Tuning a nanobody against dynein light chain

The starting design was a 122-residue nanobody, modelled against a largely helical surface of dynein light chain from Protostomia. All structures and outcomes here were computed, with each verdict resting on a predicted interface rather than on an assay.

Target sequence: MNNSVIKNADMSHQMQKHALAVGIDSVRKYELEKDIADQLKKEFDTRYGPTWHCIVGRNFGSSVTHEPDSFIYFYVEKYAVLLYKSG

Starting binder sequence: EVQLLESGGGEVQPGGSLRLSCAASGSGFGESYMSWYRQAPGKQREWVSTISDEGYPTYAESVKGRFTISRDNAKNTLYLQMSSLRAEDTAVYYCARLDFDTDDGVTYKRYWGQGTLVTVKP

A model of the two together, with the target as the first chain:
Amino acid sequence: MNNSVIKNADMSHQMQKHALAVGIDSVRKYELEKDIADQLKKEFDTRYGPTWHCIVGRNFGSSVTHEPDSFIYFYVEKYAVLLYKSG
Amino acid sequence: EVQLLESGGGEVQPGGSLRLSCAASGSGFGESYMSWYRQAPGKQREWVSTISDEGYPTYAESVKGRFTISRDNAKNTLYLQMSSLRAEDTAVYYCARLDFDTDDGVTYKRYWGQGTLVTVKP
């Protein structure tokens, strides 16, 4: 049984659901954190328009400025995922 | 209880077409994410395509422009229209369903079908 947890979000429920779905699939598809982040960024750029940024890691701090309704910080298994739109 | 049953596999010539179906039982199909995966003999299972609960499709690069994923929520059925088939598309194709529980934080559960074999003859 796999778990994910949304820690902070400024994002519609449908977008949060999509972020989690793509994140869950990406951690099973890719071994490298960079590739997981790239997939999430590209998916969100395609579906919701540019410009999205994504950071995937296990333990990191962050400080970012983001557009309204375009920020999520969540965990998928061991990975912390920061995904937001700025630009 | 969610169960997934694939059908529509078979033998086809290169360049041919097939349509795969996945019948889902249980409630909540319309809120799930549905996917196709495939596994060729001796290889790892690979992602092929996903369609969101709202019908937004995504594809692996190797199948873009050749495969179309779709869903019919009234029939609880997922589809994969495959065209321009190639020898490297030969694999067992699996239906996968991803459900979310949002009541107390997001948890998820993934379900798999038994698979349907697609063989593209040389």

Residues are numbered sequentially along each chain, not by an antibody scheme. In the first binding loop, CDR1, binder Tyr33 lay against target Lys17, His18 and Ala21. In CDR2, binder Asp53 and Glu54 formed salt bridges with target Lys17 and Arg47, respectively, and binder Tyr56 rested on that arginine. From CDR3, Leu98, Phe100, Val106 and Tyr108 covered a nonpolar patch formed by target Ile6, Leu20, Ala21 and Ile24. Each trial was built on the best design so far, called the current lead.

The first trial made the change T58N in CDR2, where the threonine only grazed target Glu43. The binder carrying it was predicted to underperform the current lead, still the starting design. It could not be placed on the target with confidence, so no contacts explained the loss.

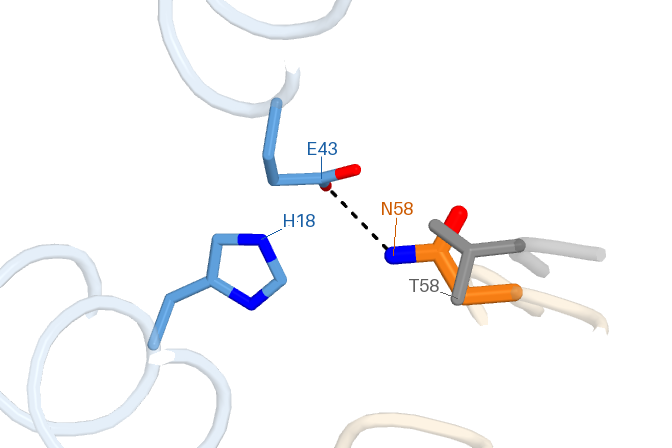
T58N is shown near target His18 and Glu43, with the old side chain gray, the new one orange and target residues blue. Dashes in these pictures mark polar contacts in a single prediction; the discussion ignores those that don't recur across predictions.

The second trial combined D104G+R110E in CDR3. Binder Asp104 had no stable target contact, while Arg110 formed a salt bridge with target Asp25 but sat near the like charge of target Arg28. This sequence was predicted to bind far more tightly and became the current lead. Glu110 now paired with target Arg28, and in the binder's framework Tyr37 settled against that arginine and Glu46 paired with target Lys29, although binder Arg38 also came near that lysine. Turning repulsion into attraction at Arg28 was a plausible cause, but neither change was tested alone.

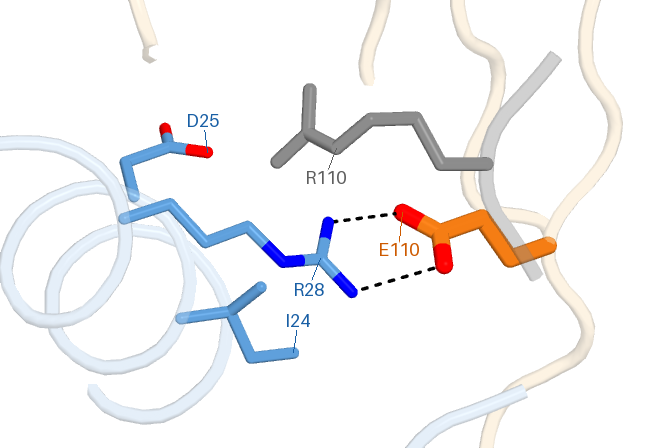
R110E is shown with target Ile24, Asp25 and Arg28.

The third trial introduced S52H+E54S in CDR2. Binder Ser52 had brushed target Arg47, the salt-bridge partner of Glu54. Predicted binding held about steady, and the current lead was kept. His52 lay against target His18 and hydrogen-bonded to Arg47, which Ser54 scarcely reached. The histidine's new contacts may have offset the lost salt bridge, or neither change may have mattered much.

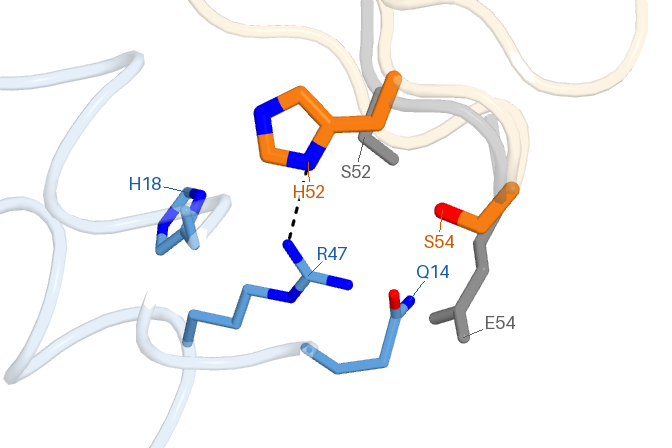
S52H+E54S is shown with target Gln14, His18 and Arg47.

The fourth trial was S35G+Y56A. Binder Ser35 in CDR1 made only glancing contact with target Asp25, whereas Tyr56 in the current lead lay against target His18, Glu43 and Arg47 and hydrogen-bonded to the glutamate. This binder was predicted to fall far short of the current lead, and no reliable placement emerged. Alanine could supply neither the ring nor its hydroxyl, a likely cost, though glycine might also have loosened the binder's backbone.

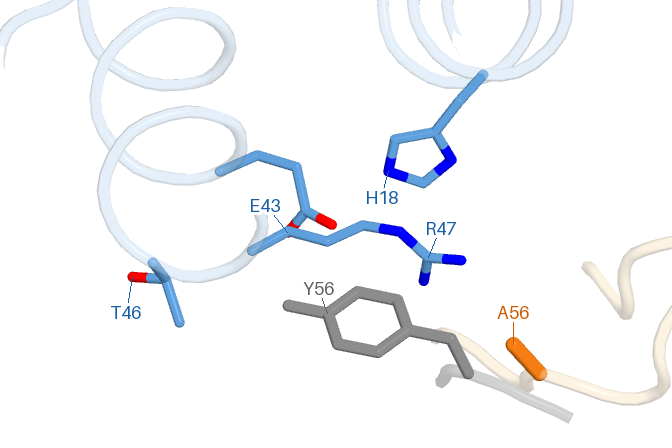
Y56A is shown with target His18, Glu43, Thr46 and Arg47.

The fifth trial, Y56S+T102S, replaced the same tyrosine along with CDR3 Thr102, which rested on target His13. The sequence was predicted to bind far more loosely. Ser56 only skimmed target Arg47, Ser102 hardly reached target His13, and the framework salt bridge to target Lys29 disappeared. Both smaller side chains gave up packing, so this trial alone could not divide the blame.

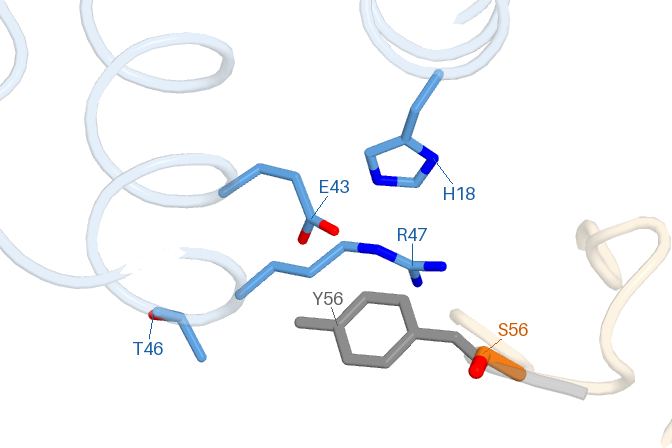
Y56S is shown with target His18, Glu43, Thr46 and Arg47.

The sixth trial made F100Q+V106Q in CDR3. Phe100 had covered target Lys17 and Leu20, and Val106 had nestled among target Ile6, His13, Gln16 and Lys17. Predicted binding deteriorated sharply, and the variant's position on the target was uncertain. Burying a polar amide costs it favorable contacts with water, so glutamine probably suited this patch poorly at one or both positions.

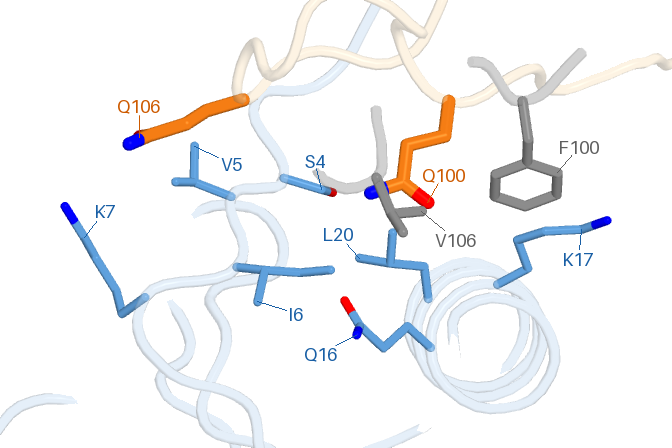
F100Q+V106Q is laid onto the earlier design's pose, near target residues including Ile6, Gln16, Lys17 and Leu20.

The seventh trial, E54Y+Y56Q, changed the binder glutamate paired with target Arg47 and the tyrosine spanning target His18, Glu43 and Arg47. The resulting binder was predicted to underperform the current lead by a wide margin. Both new residues hydrogen-bonded to Arg47, and Tyr54 also leaned on it, but neither reached His18 or Glu43. A tyrosine at position 54 apparently could not stand in for one at 56.

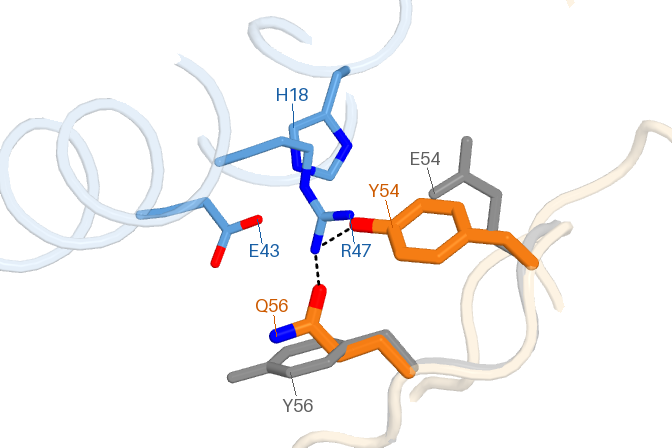
E54Y+Y56Q is shown with target His18, Glu43 and Arg47, with the old binder laid onto the new pose.

The eighth trial made Y56S alone, isolating the binder ring that lay across target His18, Glu43 and Arg47. The sequence was predicted to bind much more loosely. Ser56 hydrogen-bonded to Arg47 but lost the packing and the bond to Glu43. This change was therefore sufficient for a large loss, probably because a hydroxyl on a short side chain lacks tyrosine's reach and broad surface.

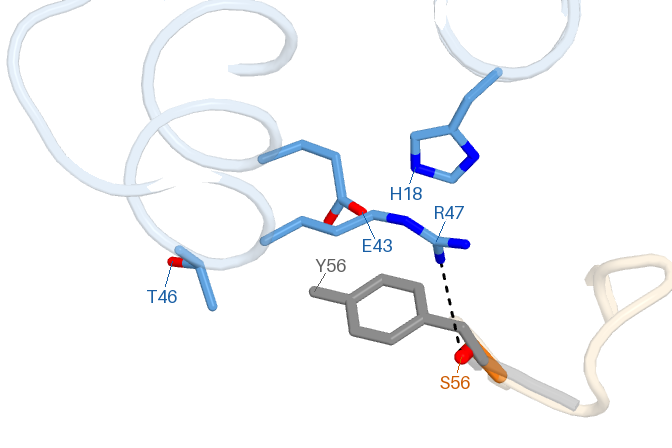
The single change Y56S is shown with target His18, Glu43, Thr46 and Arg47.

The ninth trial placed G104P in CDR3, where the glycine had no lasting contact with the target. Predicted binding fell steeply. Proline made no lasting contact either, and a new hydrogen bond from binder Thr58 to target Glu43 did not explain the decline. Proline restricts the backbone much more than glycine or the original aspartate, so it may have disfavored the loop shape needed by neighboring residues.

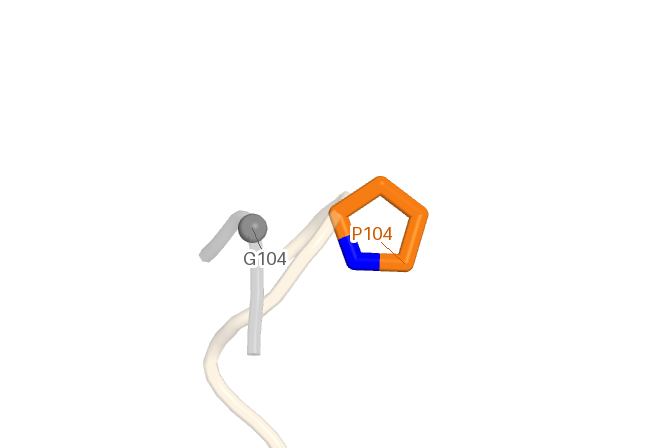
G104P is shown with the old binder laid onto the new pose and no target residue close enough to draw.

The tenth trial tested Y33T in CDR1. In the current lead, Tyr33 hydrogen-bonded to target His18 and pressed against both it and target Ala21. The threonine variant was predicted to bind far less well and could not be positioned reliably. Its short, branched side chain probably could not span the distance to the target helix.

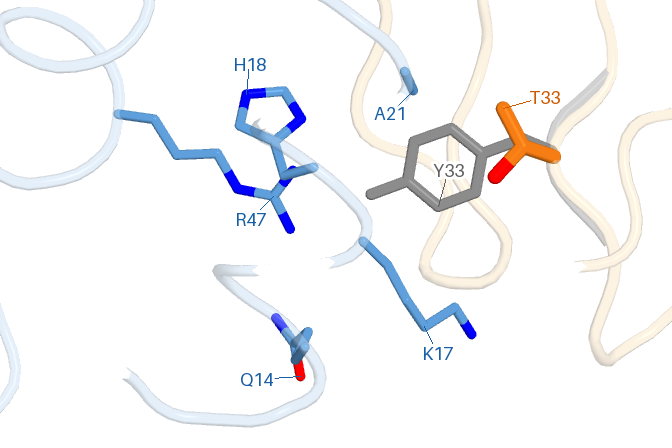
Y33T is shown with target Gln14, Lys17, His18, Ala21 and Arg47.

The eleventh trial, Y33D, again replaced the binder tyrosine beside target His18 and Ala21. This sequence was predicted to bind far more loosely than the current lead. The nanobody adopted a different pose, with Asp33 hydrogen-bonded to target Ser12. Together, the threonine and aspartate results suggested that the ring helped seat the binder in a way that small polar groups could not.

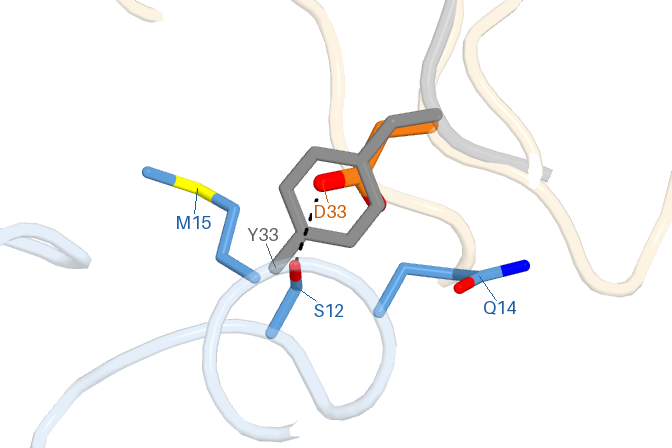
Y33D is shown with target Ser12, Gln14 and Met15, with the old binder laid onto the new pose.

The twelfth trial made P57I in CDR2, at a proline with no persistent target contact. Predicted binding deteriorated. Isoleucine also stayed clear of the target, while binder Trp47 lost its packing against target Arg28 and binder Glu61 lost a backbone hydrogen bond to target Tyr30. Proline's rigidity may have helped orient the neighboring framework.

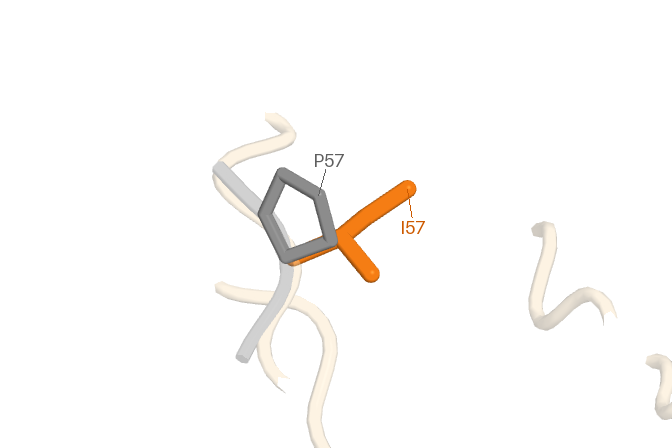
P57I is shown with no target residue close enough to draw.

The thirteenth trial introduced D99N in CDR3, at an aspartate that likewise had no persistent target contact. The binder carrying it was predicted to outperform the current lead and took its place. Asn99 did not engage the target either, although binder Glu54 regained a contact with target Gln14 that had been lost in the second trial. The contacts explained little, and removing the charge may have helped indirectly by settling the loop.

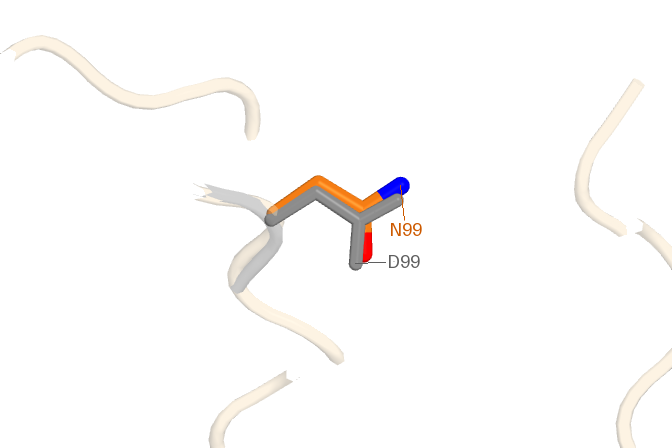
D99N is shown with no target residue near enough to include.

The fourteenth trial made D53S in CDR2, where the aspartate hydrogen-bonded to target Gln14 and formed a salt bridge with target Lys17. The sequence was predicted to bind much more loosely. Ser53 merely brushed Gln14, and binder Tyr33 lost contact with Lys17. A new hydrogen bond from binder Glu54 to Gln14 did not compensate, suggesting that the negative charge beside the lysine mattered.

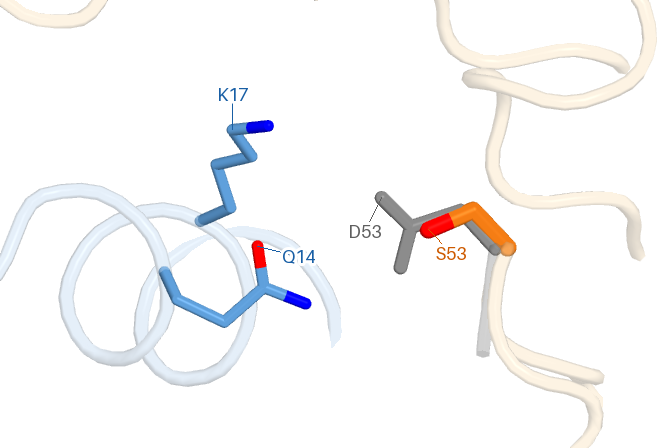
D53S is shown with target Gln14 and Lys17.

The fifteenth trial combined E54H+L98N. Binder Glu54 touched target Gln14 and paired with target Arg47, while binder Leu98 rested on target Ala21. Predicted binding deteriorated greatly, leaving no dependable model of the complex. Since Glu54 had been replaced without clear cost in the third trial, a polar amide at the leucine's nonpolar contact was a reasonable suspect, but histidine could also have been responsible.

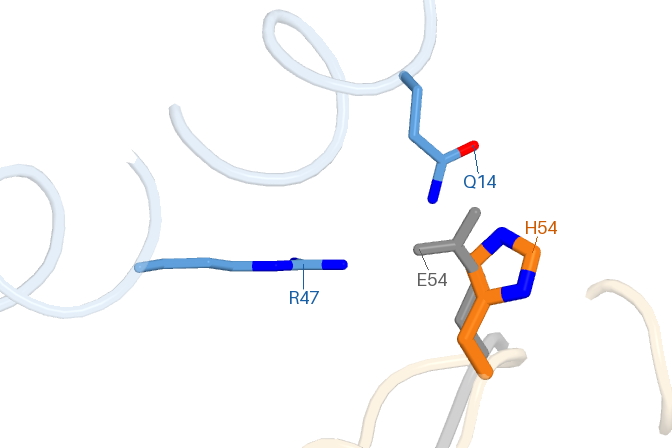
E54H is shown with target Gln14 and Arg47, with the variant laid onto the earlier design's pose.

The sixteenth trial was G28T+Y56S. Binder Gly28 in CDR1 had no regular target contact, and Tyr56 still spanned target His18, Glu43 and Arg47. This binder was predicted to underperform the current lead. Thr28 found no partner, and Ser56 offered only a hydrogen bond to Arg47, again pointing to the missing ring. The loss was milder than with Y56S alone, but the lead had since acquired D99N, so G28T could not be credited.

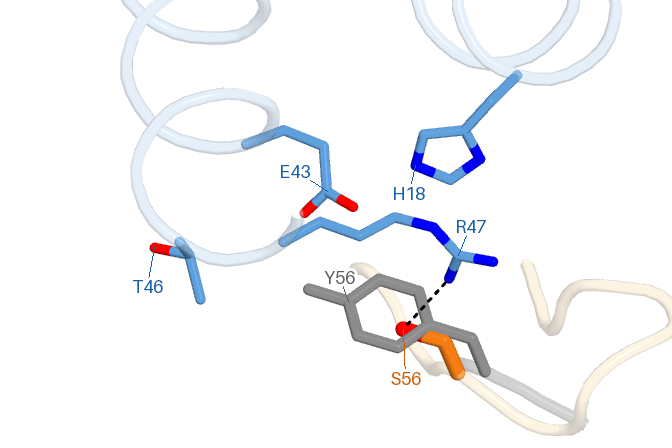
Y56S is shown beside target His18, Glu43, Thr46 and Arg47.

The best design overall came from the thirteenth trial and carried D104G+R110E+D99N. Its interface was modelled with confidence, and it was predicted to bind far better than the starting design.

Final binder sequence: EVQLLESGGGEVQPGGSLRLSCAASGSGFGESYMSWYRQAPGKQREWVSTISDEGYPTYAESVKGRFTISRDNAKNTLYLQMSSLRAEDTAVYYCARLNFDTDGGVTYKEYWGQGTLVTVKP

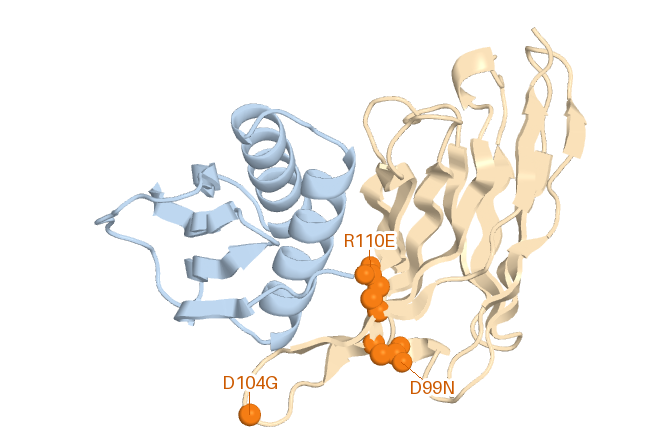
The final complex is shown with the target pale blue, the binder pale orange and the side chains that differ from the start as orange spheres.

For this target, the predictions favored tyrosines at binder positions 33 and 56, the first against target Lys17, His18 and Ala21 and the second across target His18, Glu43 and Arg47. They favored acidic side chains facing the target's basic ones, most clearly Asp53 at Lys17 and, on the evidence of a paired change, Glu110 at Arg28. Binder Glu54 was replaceable, at least alongside S52H. Nonpolar side chains at binder positions 98, 100 and 106 also appeared preferable, though these were changed only in pairs. Away from direct contact, the preferred binder had Pro57, a neutral Asn99 and a flexible Gly104. The changes to avoid were shrinking either tyrosine, removing the acid at position 53, making the CDR3 patch polar and placing proline at 104.